Side-chain changes in a minibinder against a Xenorhabdus CdiI protein

The target was a CdiI C-terminal domain-containing protein from Xenorhabdus.

Target sequence: MFNIVTKDSAVKFFGELTLPSSIIIDDFKEEFHLPITYWSLIDYKKSWYNALKEGLHKKNHAALAVSMYDPISVNFIFIWIIYFEGEDVFLQNQTLFIEDCQNFSPSKLNDFIDPRYTETENGDRVSEWSTDINSILEFYKELENSI

Starting binder sequence: SEIEKIKKFIKENAPDNDLKELAQKTVEFMIEEFGDKWKKLGRIIVKEIQKADEILAQYLALMVLKYEALDEANQ

Predicted complex (target, then binder):
């Protein structure tokens, strides 16, 4: 099972309107705040849909932004990366710093994602989750119906 | 290591502070303890905390950005 679930009522988080949200990966659940001042919820869903569409077609990865403040004033984006490897998918939660992206564009987040790795150069383990591709395809279908 | 000192600070101060206060004190600790290195360490600690707590990582990332803007304004 894979999902990103958002509540209907906004709360303030660090002076920004946000939707309290959760990511769900099988038995794993983590809460976060989805900022909605710069991107609306529908903007996020369109971005997730387009990232998944491209990643499924290219059979590589999809970057799902879970924080999109105004990139003129905020230099980071929190993302969930979905790596496609046949019937299995692997997921990592990462921070993208905009100054590390040559020609950054929020419409091309997938372009800034390196191939999957599970250990850093120093041998430190990267935190990673997994699920089946049908869980992602169900989420993708729900996004298509809601945008 | 510097990152382990920062993680220790966070652990010791978490019971007495909400997440916003914890993030602010953590950035102030990094500035005081590590001087010129604090900005680089701030980016590293955001990524390290994100592994365990997305909300605290959001507070830390925003607080690092706030203190960077304050430092620039005082130049």
């Amino acid at each position: 099972m894979f999902n990103i679930v958002t509540k209907d009522s906004a709360v303030k988080f660090f002076g920004e309107l946000t939707l309290p949200s959760s990511i769900i990966i099988d038995d794993f659940k983590e809460e976060f705040h989805l900022p909605i001042t710069y991107w609306s919820l529908i903007d996020y869903k369109k971005s997730w849909y387009n990232a998944l569409k491209e990643g499924l077609h290219k059979k590589n990865h999809a970057a799902l932004a879970v924080s999109m403040y105004d990139p003129i004033s905020v230099n980071f984006i929190f993302i969930w990366i979905i790596y496609f490897e046949g019937e299995d998918v692997f997921l990592q939660n990462q921070t993208l710093f905009i100054e590390d992206c040559q020609n950054f564009s929020p419409s091309k987040l997938n372009d800034f994602i390196d191939p999957r790795y599970t250990e850093t150069e120093n041998g430190d383990r990267v935190s990673e989750w997994s699920t089946d591709i049908n869980s992602i395809l169900e989420f993708y279908k729900e996004l298509e119906n809601s945008i | 290591s510097e990152i382990e000192k920062i993680k220790k600070f966070i652990k010791e101060n978490a019971p007495d502070n909400d997440l916003k206060e914890l993030a602010q004190k953590t950035v102030e600790f990094m500035i005081e303890e590590f001087g010129d290195k604090w900005k680089k360490l701030g980016r590293i600690i955001v990524k390290e905390i994100q592994k365990a707590d997305e909300i605290l990582a959001q507070y830390l990332a925003l607080m690092v950005l706030k203190y960077e803007a304050l430092d620039e304004a005082n130049q």

All structures and binding effects described here were predicted by computation, and none was measured.

Round 1 made the mutation A61→D in helix 4 of the binder, where alanine lay against target F76 and F78. The resulting complex was predicted to be far looser than the starting one. No reliable binding arrangement emerged, probably because a charged carboxylate is costly to bury between aromatic rings. The starting sequence remained the working design.

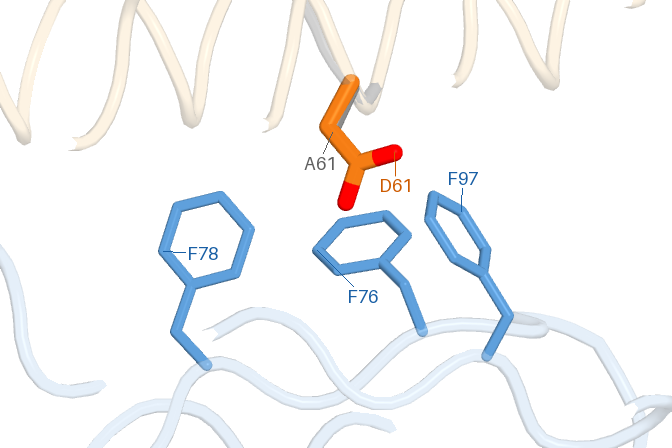
A61→D near target F76, F78 and F97, overlaid on the earlier pose, with the old side chain gray, the new one orange and target residues blue. Each close-up shows one of several predicted models, with close polar atoms joined by dashes; the text follows the consensus of the predictions, so the two can differ.

Round 2 combined K51→T in helix 3 with D53→Y in the following loop. K51 had only grazed target R125 and S127, as D53 had target E30. Predicted affinity roughly matched that of the working design. The binder shifted, and T51 met target Y117, T120 and V126 while its backbone hydrogen-bonded to S127; Y53 found no lasting partner. Binder V46 and Q50 left target F78, which may have offset the gains. Neither mutation was kept.

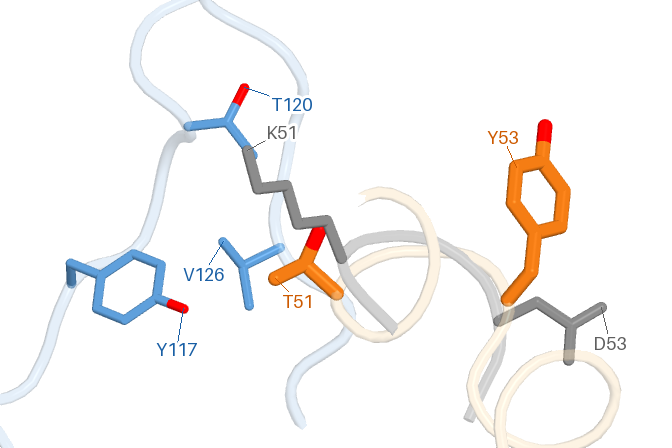
K51→T and D53→Y with target Y117, T120 and V126, the old binder overlaid on the new pose.

Round 3 paired K20→E in helix 2 with A52→T in helix 3. The old residues had made glancing contact with target F14 and E30, respectively. With both mutations in the binder, predicted affinity rose. In a shifted pose, E20 rested on target F14, the backbone of T52 hydrogen-bonded to target S127, and binder K47 formed a salt bridge with target D100. Any of these could have helped, and neither mutation could be credited alone. The variant became the working design.

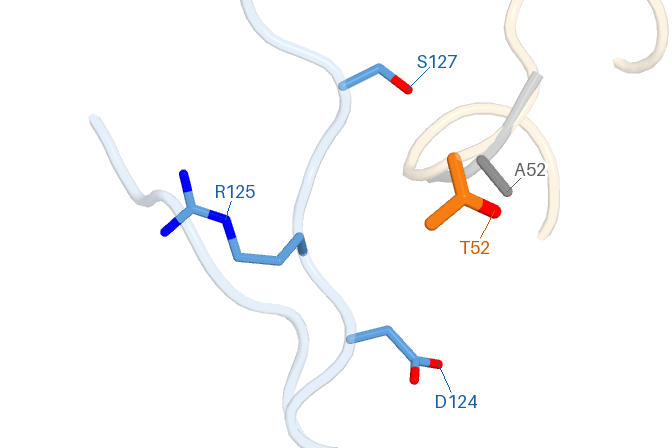
A52→T near target D124, R125 and S127, the old binder overlaid on the new pose.

Round 4 tested Q50→L in helix 3, where glutamine touched target Q94 and hydrogen-bonded to the backbone of T95. The mutation was of interest because it impaired predicted binding. Leucine touched both residues but had no polar group to make the bond, and binder T52 also lost its bond to target S127. The exposed backbone of this target strand seemed to favor a polar partner, and Q50 stayed.

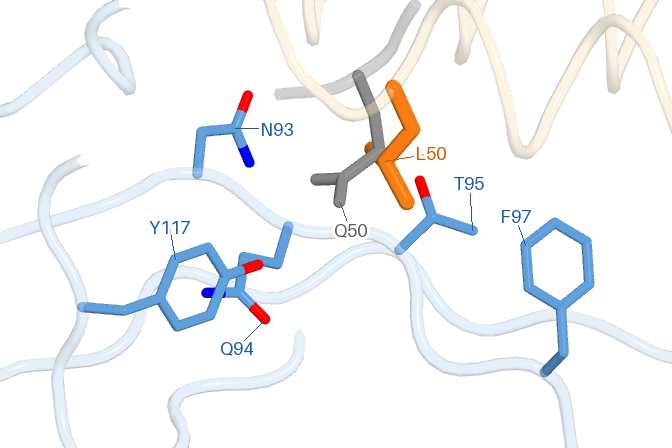
Q50→L among target N93, Q94, T95, F97 and Y117.

Round 5 introduced T52→K, replacing the threonine whose backbone bonded to target S127. The modelled complex was likely looser than with the working design. Lysine made a salt bridge with target D124, but the backbone bonds from binder positions 51 and 52 to S127 disappeared, as did the contact of binder E54 with target W129. The new charge pair apparently did not repay those losses, and the mutation was dropped.

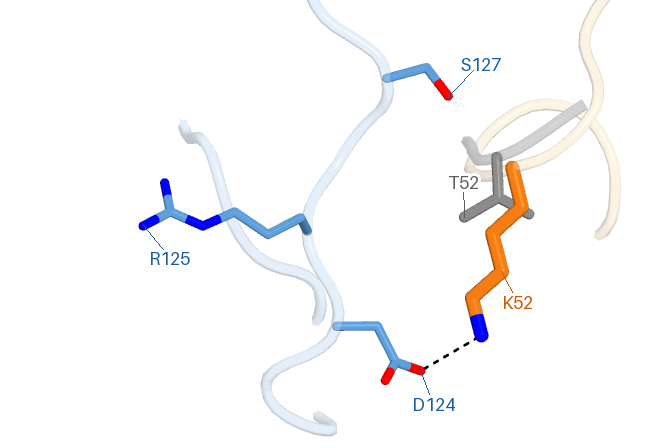
T52→K near target D124, R125 and S127.

Round 6 made L62→M in helix 4, where leucine sat in an aromatic cluster of target F13, F14, Y69, F76 and F78. Computed affinity decreased relative to the working design. Methionine still reached F14, Y69 and F76 but missed F13 and F78. Branched leucine probably filled this site better than a slender, flexible chain, and it was retained.

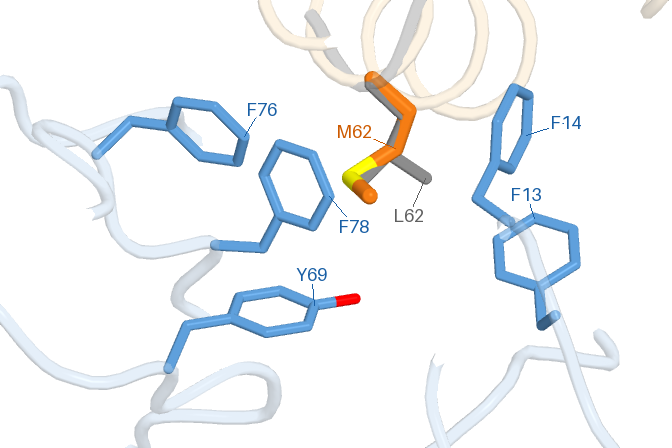
L62→M among target F13, F14, Y69, F76 and F78.

Round 7 joined Y59→H and A61→I in helix 4. Tyrosine had leaned on target F13 and F14, and alanine on target F76 and F78. When both mutations entered the binder, predicted affinity fell sharply. H59 had no persistent contact, while I61 kept the same neighbors as alanine. Isoleucine may have crowded those rings, but the two effects could not be separated. Both mutations were discarded.

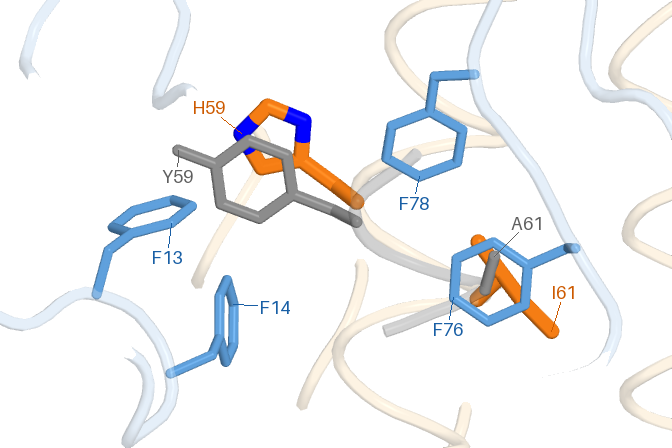
Y59→H and A61→I with target F13, F14, F76 and F78.

Round 8 combined Q50→L with L65→Q in helix 4. Q50 had bonded to the backbone of target T95, and L65 had touched target V74 and F76. This pair was notable for weakening predicted binding. L50 spread across target F78, N93, Q94 and T95, while Q65 touched F76 and bonded to the backbone of N75. Hydrogen bonds from binder positions 50, 52 and 58 were lost. Since Q50→L alone had also done worse, it could account for the result, leaving the effect of L65→Q uncertain. Neither was carried forward.

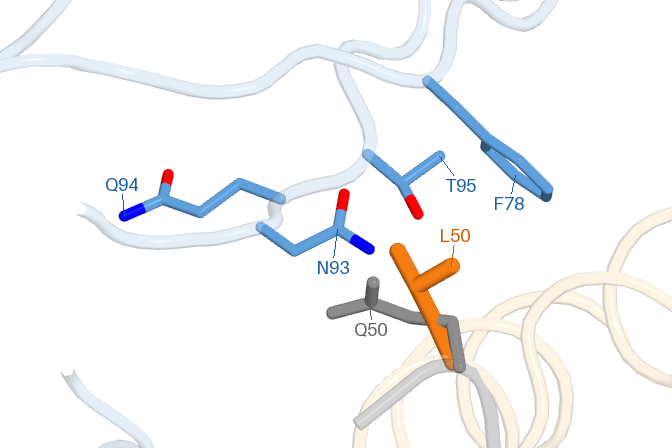
Q50→L with target F78, N93, Q94 and T95, the old binder overlaid on the new pose.

Round 9 placed V46→Y in helix 3, where valine lay against target T95 and F97. This complex was expected to be much looser than that of the working design. Tyrosine kept both contacts and added a hydrogen bond to T95, but the binder moved, parting its Q50 from target Q94 and its K51 from target T120 and S127. The large ring probably fitted only by displacing the helix. V46 stayed.

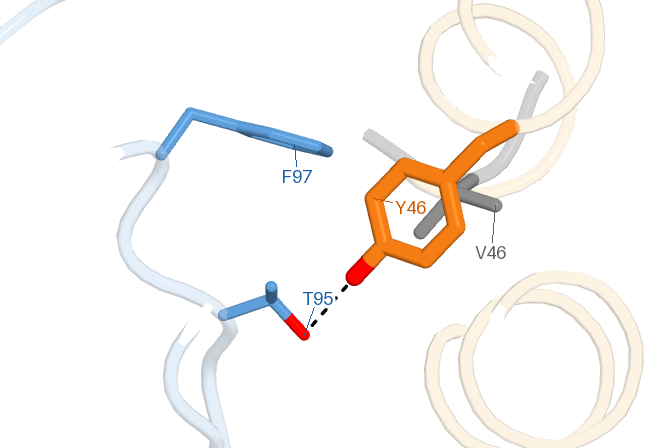
V46→Y beside target T95 and F97.

Round 10 tried T52→N, again at the residue whose backbone bonded to target S127. Predicted affinity dropped below that of the working design. Asparagine made its own hydrogen bond to S127, but binder K51 lost its backbone bond there and binder E54 left target W129. Lysine had brought the same two losses, suggesting that threonine better supported the local backbone arrangement. T52 was kept.

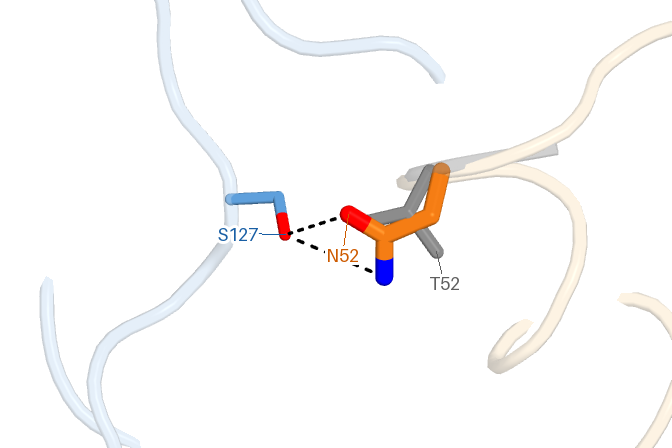
T52→N beside target S127, the old binder overlaid on the new pose.

Round 11 coupled E20→L with L62→K. E20 had touched target F14, and L62 had occupied the target's aromatic cluster. With these in the binder, predicted affinity fell steeply. The binder could not be placed with any certainty. Burying a lysine charge among the rings was a plausible cause, although a contribution from E20→L could not be excluded. The working design was unchanged.

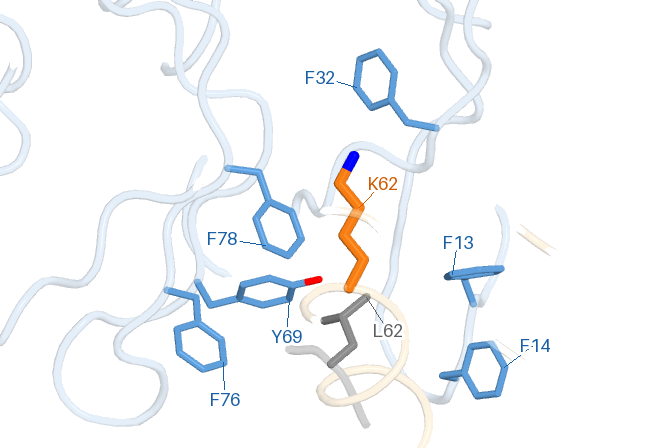
L62→K with target F13, F14, F32, Y69, F76 and F78.

Round 12 made Y59→G, removing the helix 4 ring that lay on target F13 and F14. The mutation merited attention because it improved predicted binding. Glycine scarcely reached either phenylalanine, but the binder resettled so that L19 of helix 2 met both and A23 met F14. Some contacts went, including the salt bridge from binder K47 to target D100. Glycine usually destabilizes a helix, but here it probably made room for a second helix to approach the target. This variant became the working design.

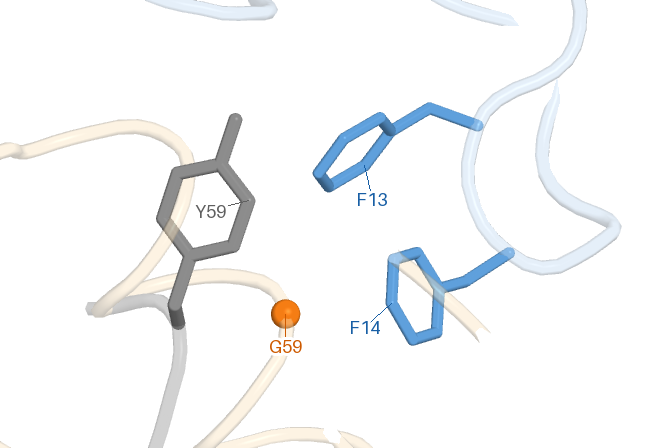
Y59→G beside target F13 and F14.

Round 13 introduced L65→N in helix 4, where leucine now touched only target V74. The modelled complex was likely tighter than with the working design. Asparagine preserved that contact and hydrogen-bonded to the backbone of target S73 and N75, although binder E54 left target F32. A short amide seemed well suited to this loop, whose backbone groups leucine could not satisfy. The mutation joined the working design.

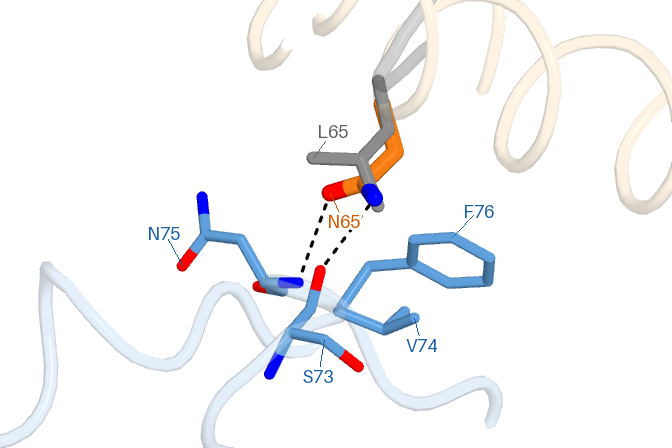
L65→N beside target S73, V74, N75 and F76.

Round 14 tested L19→V in helix 2, where leucine covered target F13 and F14. Computed affinity was about level with the working design. Valine reached both rings, so either aliphatic side chain appeared adequate. Elsewhere, binder E54 regained target F32, while binder Q50 lost its bond to the target T95 backbone and binder N65 left target V74. L19 was retained.

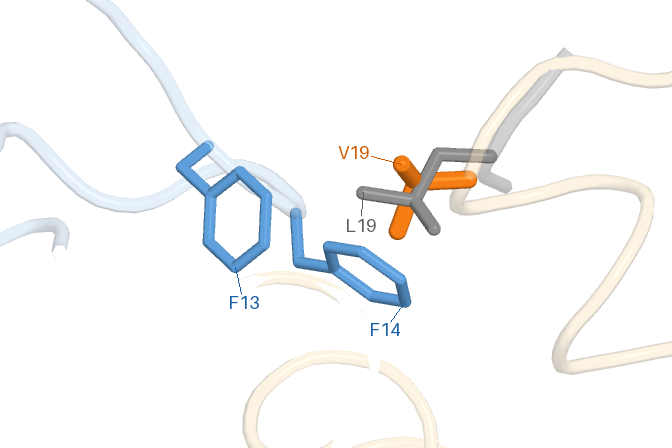
L19→V beside target F13 and F14.

Round 15 combined I55→V and D71→E, both in helix 4. I55 had contacted target F13, E31, F32 and H33, whereas D71 had no regular partner on the target. When the binder carried both, predicted affinity held. Valine kept F13 and H33, perhaps the contacts that mattered most, and E71 remained unengaged. Binder E68 gained a hydrogen bond to target N75 without evident benefit. Neither mutation was adopted.

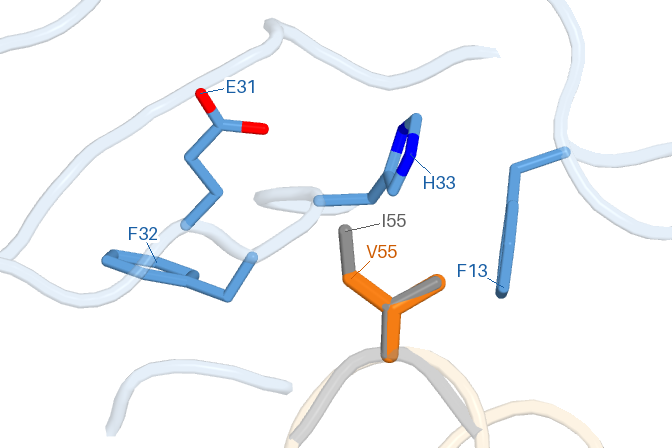
I55→V with target F13, E31, F32 and H33.

Round 16 made I55→V alone, shortening the side chain that spanned those same four target residues. It was informative because it left predicted binding essentially unmoved. Valine again touched only F13 and H33, suggesting that the contacts with E31 and F32 were dispensable and that D71→E had contributed little. The working design kept I55.

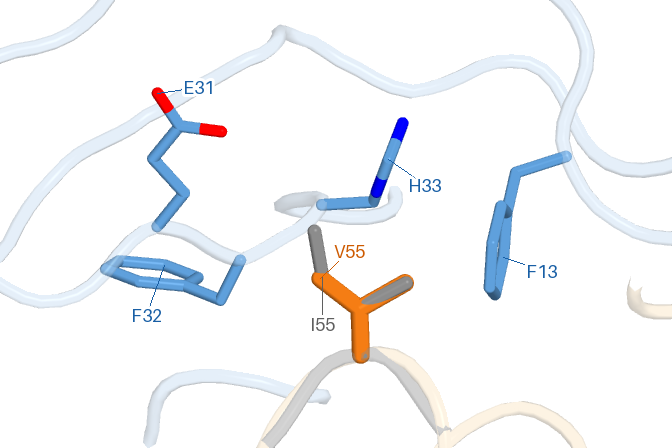
I55→V alone, with target F13, E31, F32 and H33.

Round 17 made I55→F, enlarging the residue that lay between target F13 and the strand from E31 to H33. The complex was predicted to be looser than with the working design. Phenylalanine kept the strand contacts but lost F13, and binder N65 slipped off target V74. Both isoleucine and valine had reached F13, so a compact, branched shape probably fitted better. The mutation was set aside.

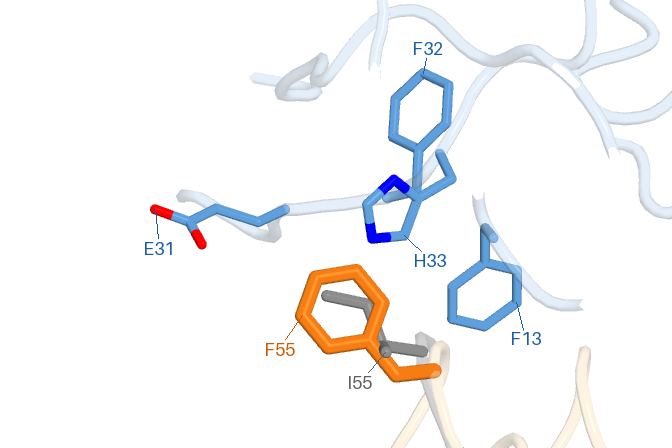
I55→F with target F13, E31, F32 and H33.

The best design overall was the one from round 13, carrying K20→E, A52→T, Y59→G and L65→N. It was predicted to bind far better than the starting binder.

Final sequence: SEIEKIKKFIKENAPDNDLEELAQKTVEFMIEEFGDKWKKLGRIIVKEIQKTDEILAQGLALMVNKYEALDEANQ

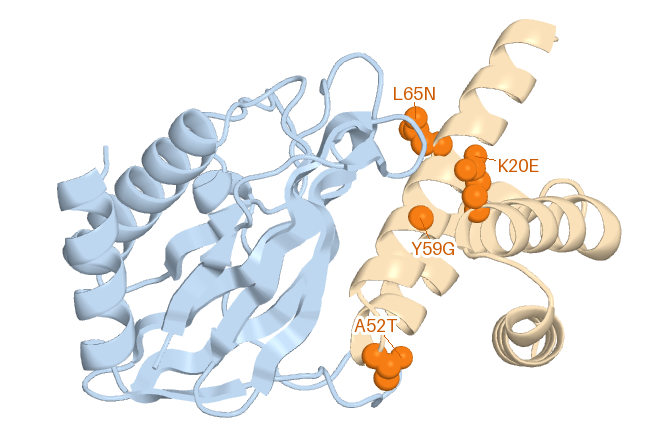
The final complex, with the target pale blue, the binder pale orange and the side chains that differ from the start as orange spheres.

The predictions favored a binder that covered the target's aromatic surface, formed by F13, F14, Y69, F76 and F78, with nonpolar side chains of modest size. Binder helix 4 supplied A57, A61, L62 and M63, along with isoleucine or valine at 55. Glycine at 59 apparently let helix 2 join in, with leucine or valine at 19 and with E20 and A23 against target F14.

Around this core, the favored residues were amides able to hydrogen-bond to the target backbone: binder Q50 to Q94 and T95, binder Q58 to H33, and binder N65 to S73 and N75. On helix 3, V46 and K47 added packing, and R43 paired with target E99 and D100. Threonine was preferred to lysine or asparagine at 52, although its bond to target S127 was not among the final contacts.

The predictions argued against aspartate at binder position 61, methionine at 62, leucine at 50, and large rings at 46, 55 or 59. Isoleucine at 61 and lysine at 62 were also suspect, though each was tried only alongside another mutation. An added hydrogen bond or salt bridge was no assurance of better predicted binding when neighboring contacts were lost in making it.